Student: The target is a DUF3842 family protein from Nitrospira.

Target sequence: MTICVVDGRGGGLGSRMVAGLRGLADDGHAIIGLGLNSASAEAMARAGATFTETAPQMIHRRLYAADVIVGSLSLLMPGSMFGEVTPVLAQAVLESSARKVLLPLNKRKVEVVGAEGRTLDALIDHALQRCASLLRATA

Starting minibinder sequence: PDFTTDDPRTIAIMKEFYESVMEAERTSDSERQREANKRADEAIVRLKDAARAGNPAAAEAYRFWVVGGDDELLKAYERHYL

Backbone model:
Amino acid sequence: MTICVVDGRGGGLGSRMVAGLRGLADDGHAIIGLGLNSASAEAMARAGATFTETAPQMIHRRLYAADVIVGSLSLLMPGSMFGEVTPVLAQAVLESSARKVLLPLNKRKVEVVGAEGRTLDALIDHALQRCASLLRATA
Amino acid sequence: PDFTTDDPRTIAIMKEFYESVMEAERTSDSERQREANKRADEAIVRLKDAARAGNPAAAEAYRFWVVGGDDELLKAYERHYL
Repeated sequence: MTICVVDGRGGGLGSRMVAGLRGLADDGHAIIGLGLNSASAEAMARAGATFTETAPQMIHRRLYAADVIVGSLSLLMPGSMFGEVTPVLAQAVLESSARKVLLPLNKRKVEVVGAEGRTLDALIDHALQRCASLLRATA
Repeated sequence: PDFTTDDPRTIAIMKEFYESVMEAERTSDSERQREANKRADEAIVRLKDAARAGNPAAAEAYRFWVVGGDDELLKAYERHYL
């Protein structure tokens, strides 16, 4: 099973998701860090990603073949992450057959009903629980 | 240190992947490049699907691509089938 963690900027969320997934995954699983810049890819590599990619075409191909895509809900919002989330990237995430496990992080003037008051730690824990369930269901 | 197989189905998928990536790299036309990259994407998914359907050669090739990416699968194809 292939899990793609997508992140931009400094890789803060991505590296935390990678570290958590590394503790859940076994040798049959690949955790691929898809960095929208070199800093985020390096952060995910340090956190234990099996491999990282930064080239846009390789990111697209990895998303297309993924079983699970993990990241901020902002991945579906072009212009996010200082413009690193492009329309092409957002479309690739949505069009992938992978299950999307997306964290509804705070974003100005965007309210996600049902997500109010959740801490980043709680969101990460919940996302990791969902990933653990998906890893077991596909075994 | 490499990948090779005699399985015709896996070879055919690797061939399609190779030709599609080479087309995407050679063309300057953005529409043809987009179409070629889509065919390459679909070839990797076909490799994954064949692996999951129980084809052991496809499973080895897919794992080889997961670990080494496009470059390693392309090099393996060039080395053994061209």

Tutor: The interfaces here are predicted, and every change in binding is a model's estimate, not a measurement.

Student: What do the binder mutations V66->F and D70->W do?

Tutor: That design ranks far lower than the start. In the binder, V66 on helix 3 makes a backbone hydrogen bond to target R62, while D70 on helix 4 rests against target M58 and forms a salt bridge with target R61. The variant has no reliable pose. Tryptophan cannot keep that salt bridge, but either bulky replacement could be responsible.

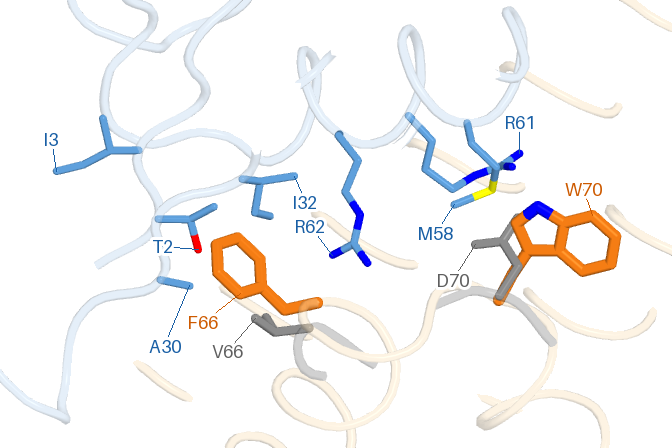
V66->F and D70->W overlaid on the earlier pose, with old side chains gray, new ones orange and target residues, including M58, R61 and R62, blue. These views use one predicted model apiece and draw its polar contacts as dashes; the text counts only contacts that most of the models share.

Student: What about G68->H, in helix 3?

Tutor: Predicted binding is essentially unchanged, so the start stays. Neither residue keeps a consistent contact with the target.

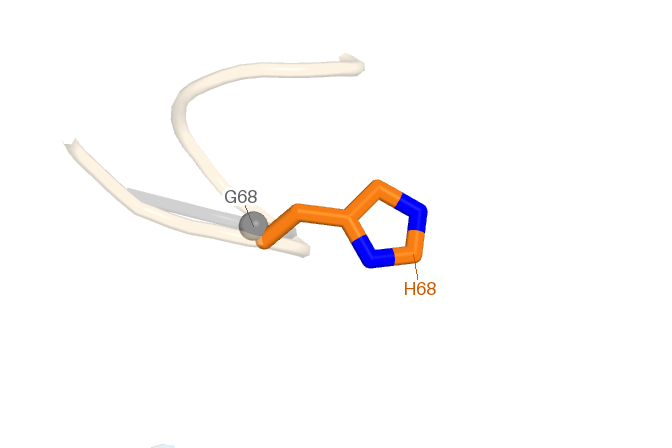
G68->H, with no target residue near enough to draw.

Student: And D70->E?

Tutor: It is predicted to bind much more tightly and becomes the best design so far. Glutamate keeps the salt bridge to target R61 and the contact with M58. Binder N37 shifts its hydrogen bond from target Q57 to R61, binder I44 now lies against R61, and binder W65 gains a backbone hydrogen bond to target R62. The longer acid may let the binder settle better around R61.

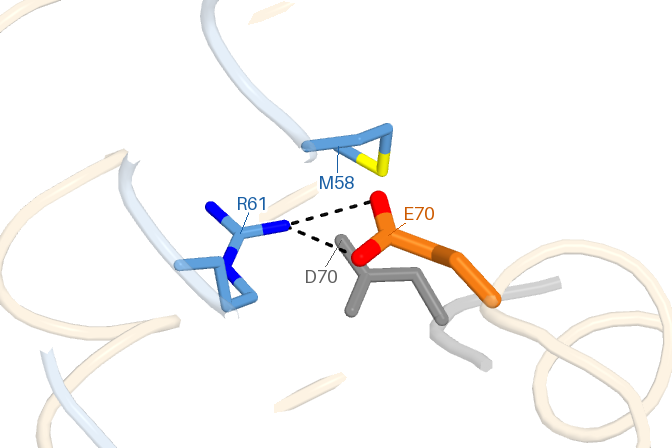
D70->E with target M58 and R61.

Student: Building on that, how does V45->R fare?

Tutor: It ranks far lower. V45, on binder helix 2, nestles against target Y64 and A65. The model cannot place the variant confidently; a long, charged side chain probably fits poorly on that nonpolar patch.

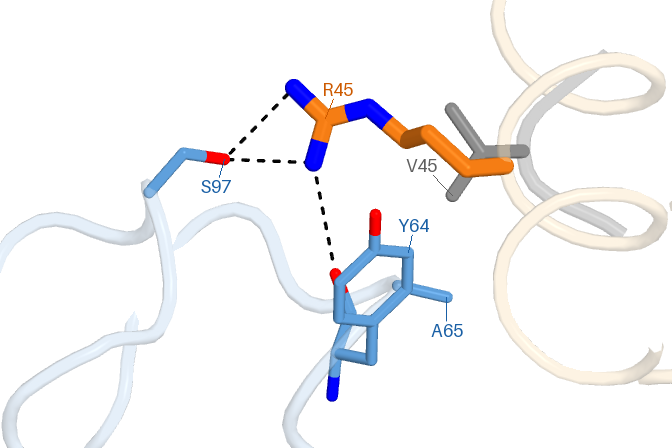
V45->R with target Y64, A65 and S97.

Student: What happens with E42->D and Y62->K together?

Tutor: By the model, this design is much less likely to bind. Binder E42 on helix 2 only grazes target Y64, as binder Y62 on helix 3 does target T2 and A65. No dependable pose emerges, and such light contacts do not explain the drop.

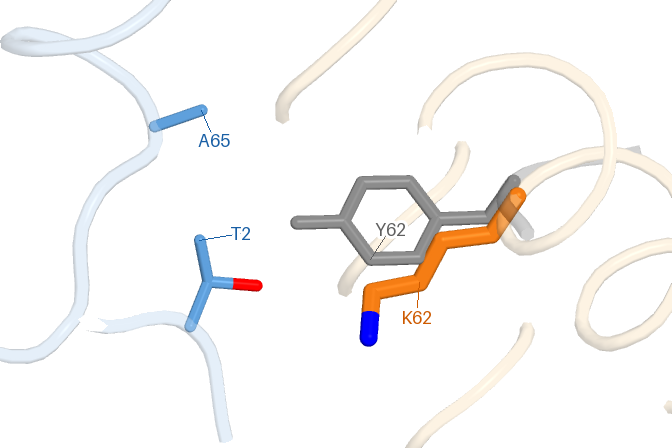
Y62->K overlaid on the earlier pose, with target T2 and A65.

Student: And E42->R with V67->L?

Tutor: The pair is predicted to diminish binding sharply. Binder position 42 still just brushes target Y64, with its charge reversed. On helix 3, V67 sits against target T50, whereas leucine only skims T50 and F51. Looser packing or the new charge could be the cause.

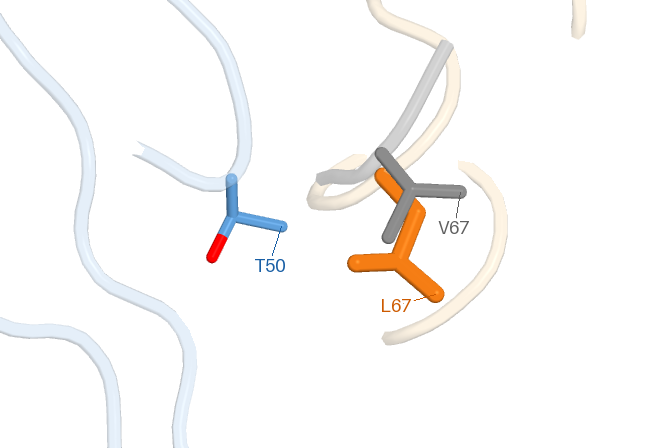
V67->L with target T50.

Student: What does D41->E do?

Tutor: Predicted binding is far weaker. From binder helix 2, D41 hydrogen-bonds to target H60, forms a salt bridge with R61 and leans on Y64. The variant's placement is uncertain. Since glutamate keeps the charge, its extra length is the likely problem, although the same swap helps at position 70.

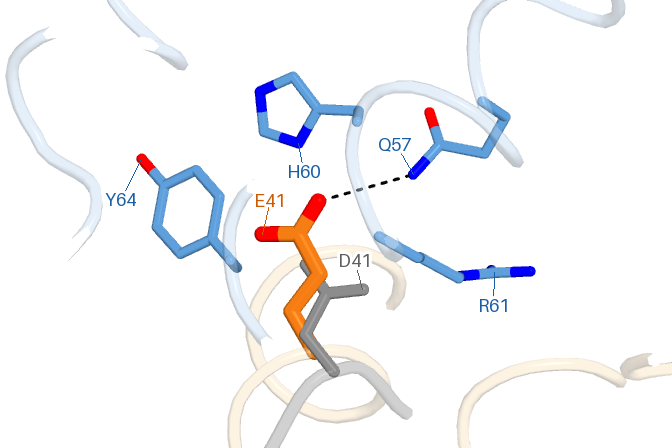
D41->E with target Q57, H60, R61 and Y64.

Student: How about N37->L, a turn away?

Tutor: It ranks far lower. Binder N37 lies against target Q57 and hydrogen-bonds to R61. Leucine is similar in size but its side chain cannot hydrogen-bond, which may be why the model finds no convincing pose.

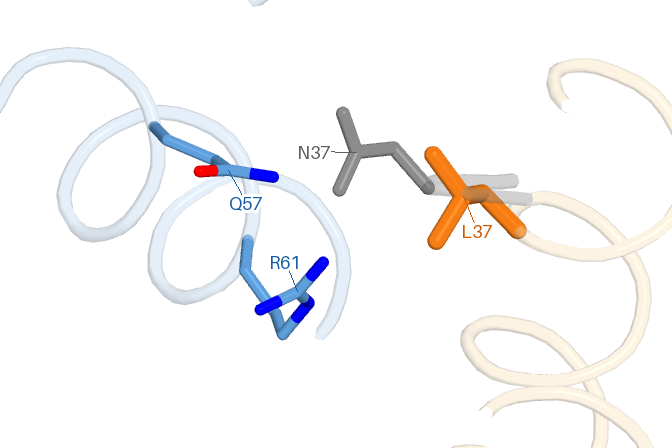
N37->L with target Q57 and R61.

Student: And A51->G, further along helix 2?

Tutor: This design ranks higher and is now the best design so far. Neither residue makes lasting contact with the target. Binder Y62 gains a hydrogen bond to target T2, so the effect may be indirect, perhaps through a small adjustment of the helices.

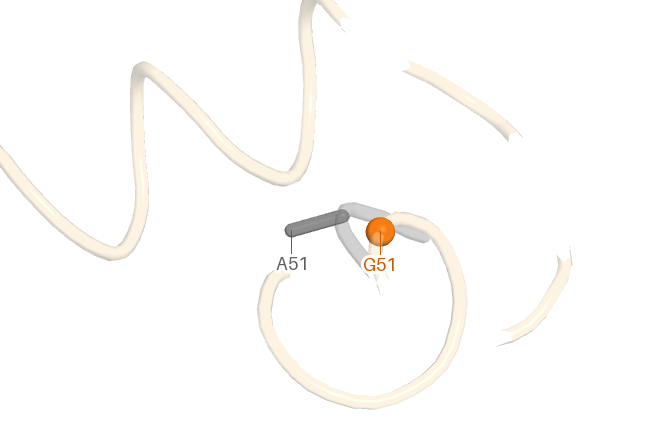
A51->G, with no target residue near enough to draw.

Student: With G51 in place, what about Y62->N?

Tutor: It is predicted to bind far more weakly. Asparagine may be too short to replace tyrosine's hydrogen bond to target T2, and the ring may also support the binder's fold. There is no trustworthy pose to check either idea against.

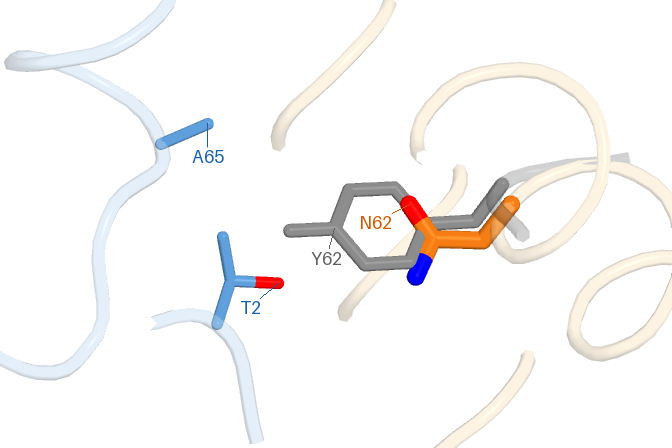
Y62->N overlaid on the earlier pose, with target T2 and A65.

Student: What comes of F17->Q and W65->E?

Tutor: The model makes binding much less likely. Binder F17 on helix 1 presses against target R61, and binder W65 on helix 3 covers target R61, R62 and A65. The variant cannot be placed reliably. Aromatic rings stack well against arginine, so lost packing is a plausible cause, though neither mutation is tested alone.

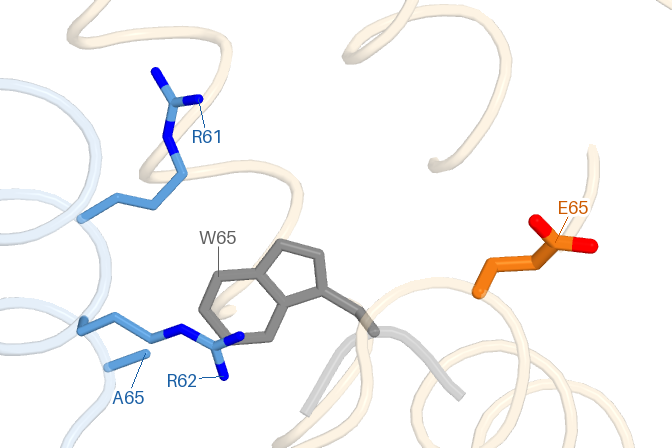
W65->E overlaid on the earlier pose, with target R61, R62 and A65.

Student: And Q33->K combined with G68->H?

Tutor: Together they are predicted to boost binding, and both carry forward in the best design so far. Binder position 33, on helix 2, has no stable target contact before or after, and position 68 grazes target F51 either way. Binder Y62 loses its hydrogen bond to target T2, so the contacts do not explain the gain. G68->H alone is neutral in the starting design, but that different background keeps us from crediting Q33->K.

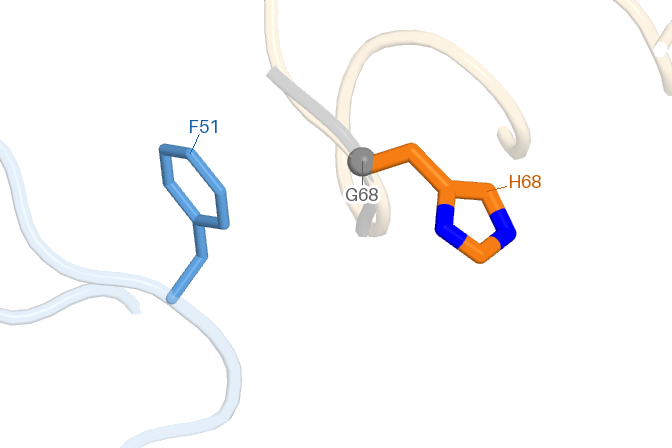
G68->H with target F51.

Student: How does N37->E with D41->G compare?

Tutor: It ranks lower. Binder position 37 trades hydrogen bonds to target Q57 and R61 for a salt bridge with R61. Glycine at 41 gives up the hydrogen bond to target H60 and the salt bridge to R61, and hardly reaches Y64. Binder Y62 regains its bond to target T2, but the gains apparently do not cover the losses.

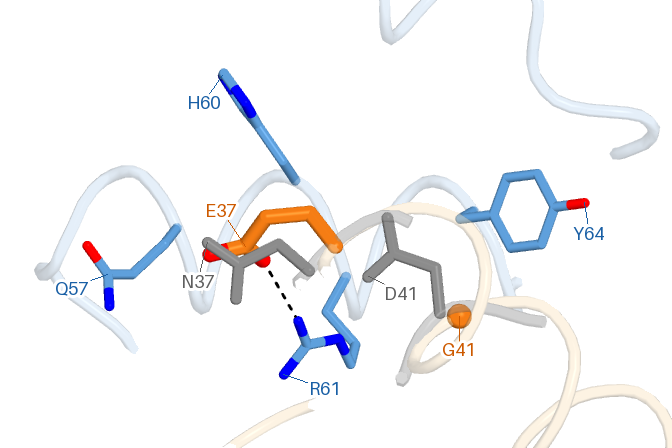
N37->E and D41->G with target Q57, H60, R61 and Y64.

Student: What if N37->E comes with R52->K instead?

Tutor: That design is predicted to bind much more weakly. Binder E37 rests on target Q57 and pairs with R61, while K52 on helix 2 retains the salt bridge to target D67. Losing the hydrogen bond to Q57, or arginine's broader charged tip, might matter, but these modest changes leave the size of the drop unexplained.

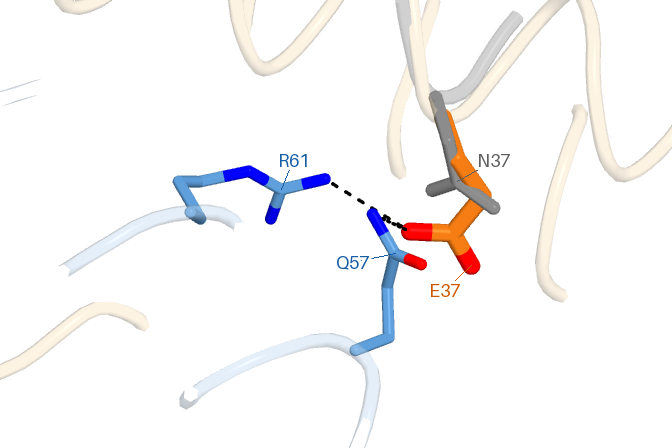
N37->E with target Q57 and R61.

Student: And N37->Q by itself?

Tutor: It is less likely to bind, by the model. Glutamine still hydrogen-bonds to target R61 and touches Q57, but loses the hydrogen bond to Q57. Binder Y62 gains a hydrogen bond to target T2 and binder V66 meets target I32, yet the shorter amide seems the better fit.

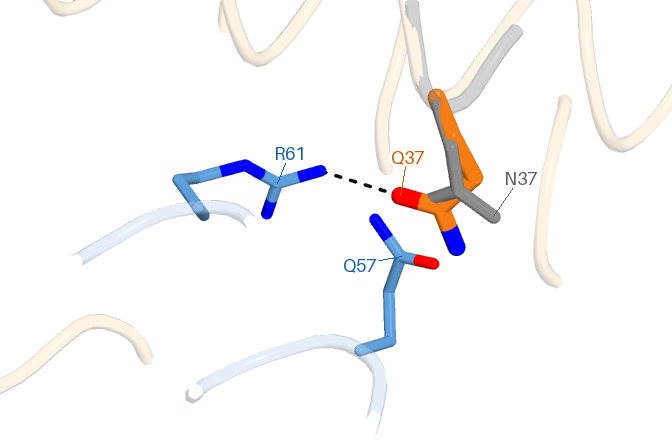
N37->Q with target Q57 and R61.

Student: What about G69->Y and E70->W?

Tutor: The pair ranks far lower. Binder G69, in the loop before helix 4, lightly touches target F51 and R62, while E70 contacts target M58 and pairs with R61. No clear pose is predicted. Removing the acid probably hurts, and tyrosine may strain the loop, but their effects cannot be separated.

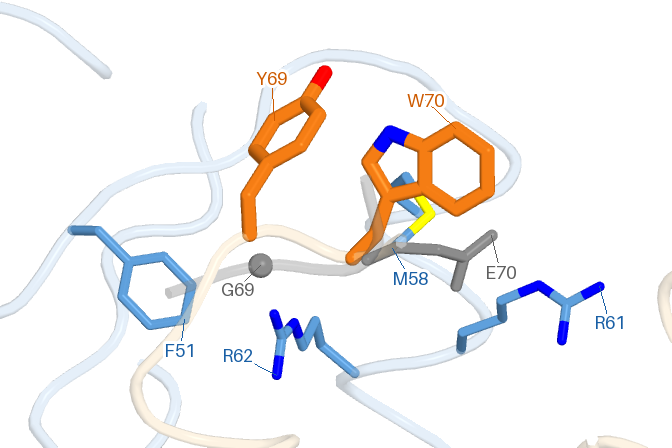
G69->Y and E70->W with target F51, M58, R61 and R62.

Student: Which design is best overall?

Tutor: The one carrying Q33->K, A51->G, G68->H and D70->E. It ranks far higher than the start, and its interface is predicted with confidence.

Its sequence: PDFTTDDPRTIAIMKEFYESVMEAERTSDSERKREANKRADEAIVRLKDAGRAGNPAAAEAYRFWVVHGEDELLKAYERHYL

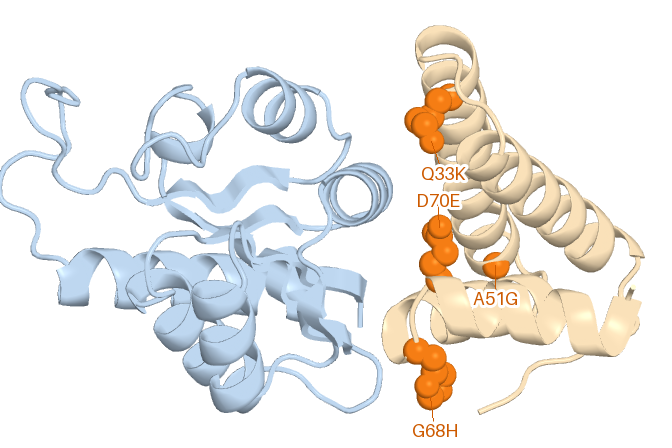
The final complex, with the target pale blue, the binder pale orange and side chains that differ from the start as orange spheres.

Student: So what does this target want from a binder?

Tutor: The predictions favor a close fit along the target helix from Q57 to A65, especially around R61. On binder helix 2, that means a short amide at 37, a short acid at 41, a small nonpolar side chain at 45, and the positive K48 and R52 facing target D67. On helix 3, they favor aromatic Y62 and W65, the backbone hydrogen bond from V66 to target R62, and valine at 67 against target T50. At binder position 70, glutamate ranks well above aspartate.

They argue against lengthening 37 or 41, putting leucine at 37 or arginine at 45, and replacing Y62 with a small polar residue. Designs that remove the rings at 17 and 65 or put tryptophan at 70 also rank poorly, though that evidence comes from paired mutations. Around target R61, side-chain length appears to matter even when the charge is matched.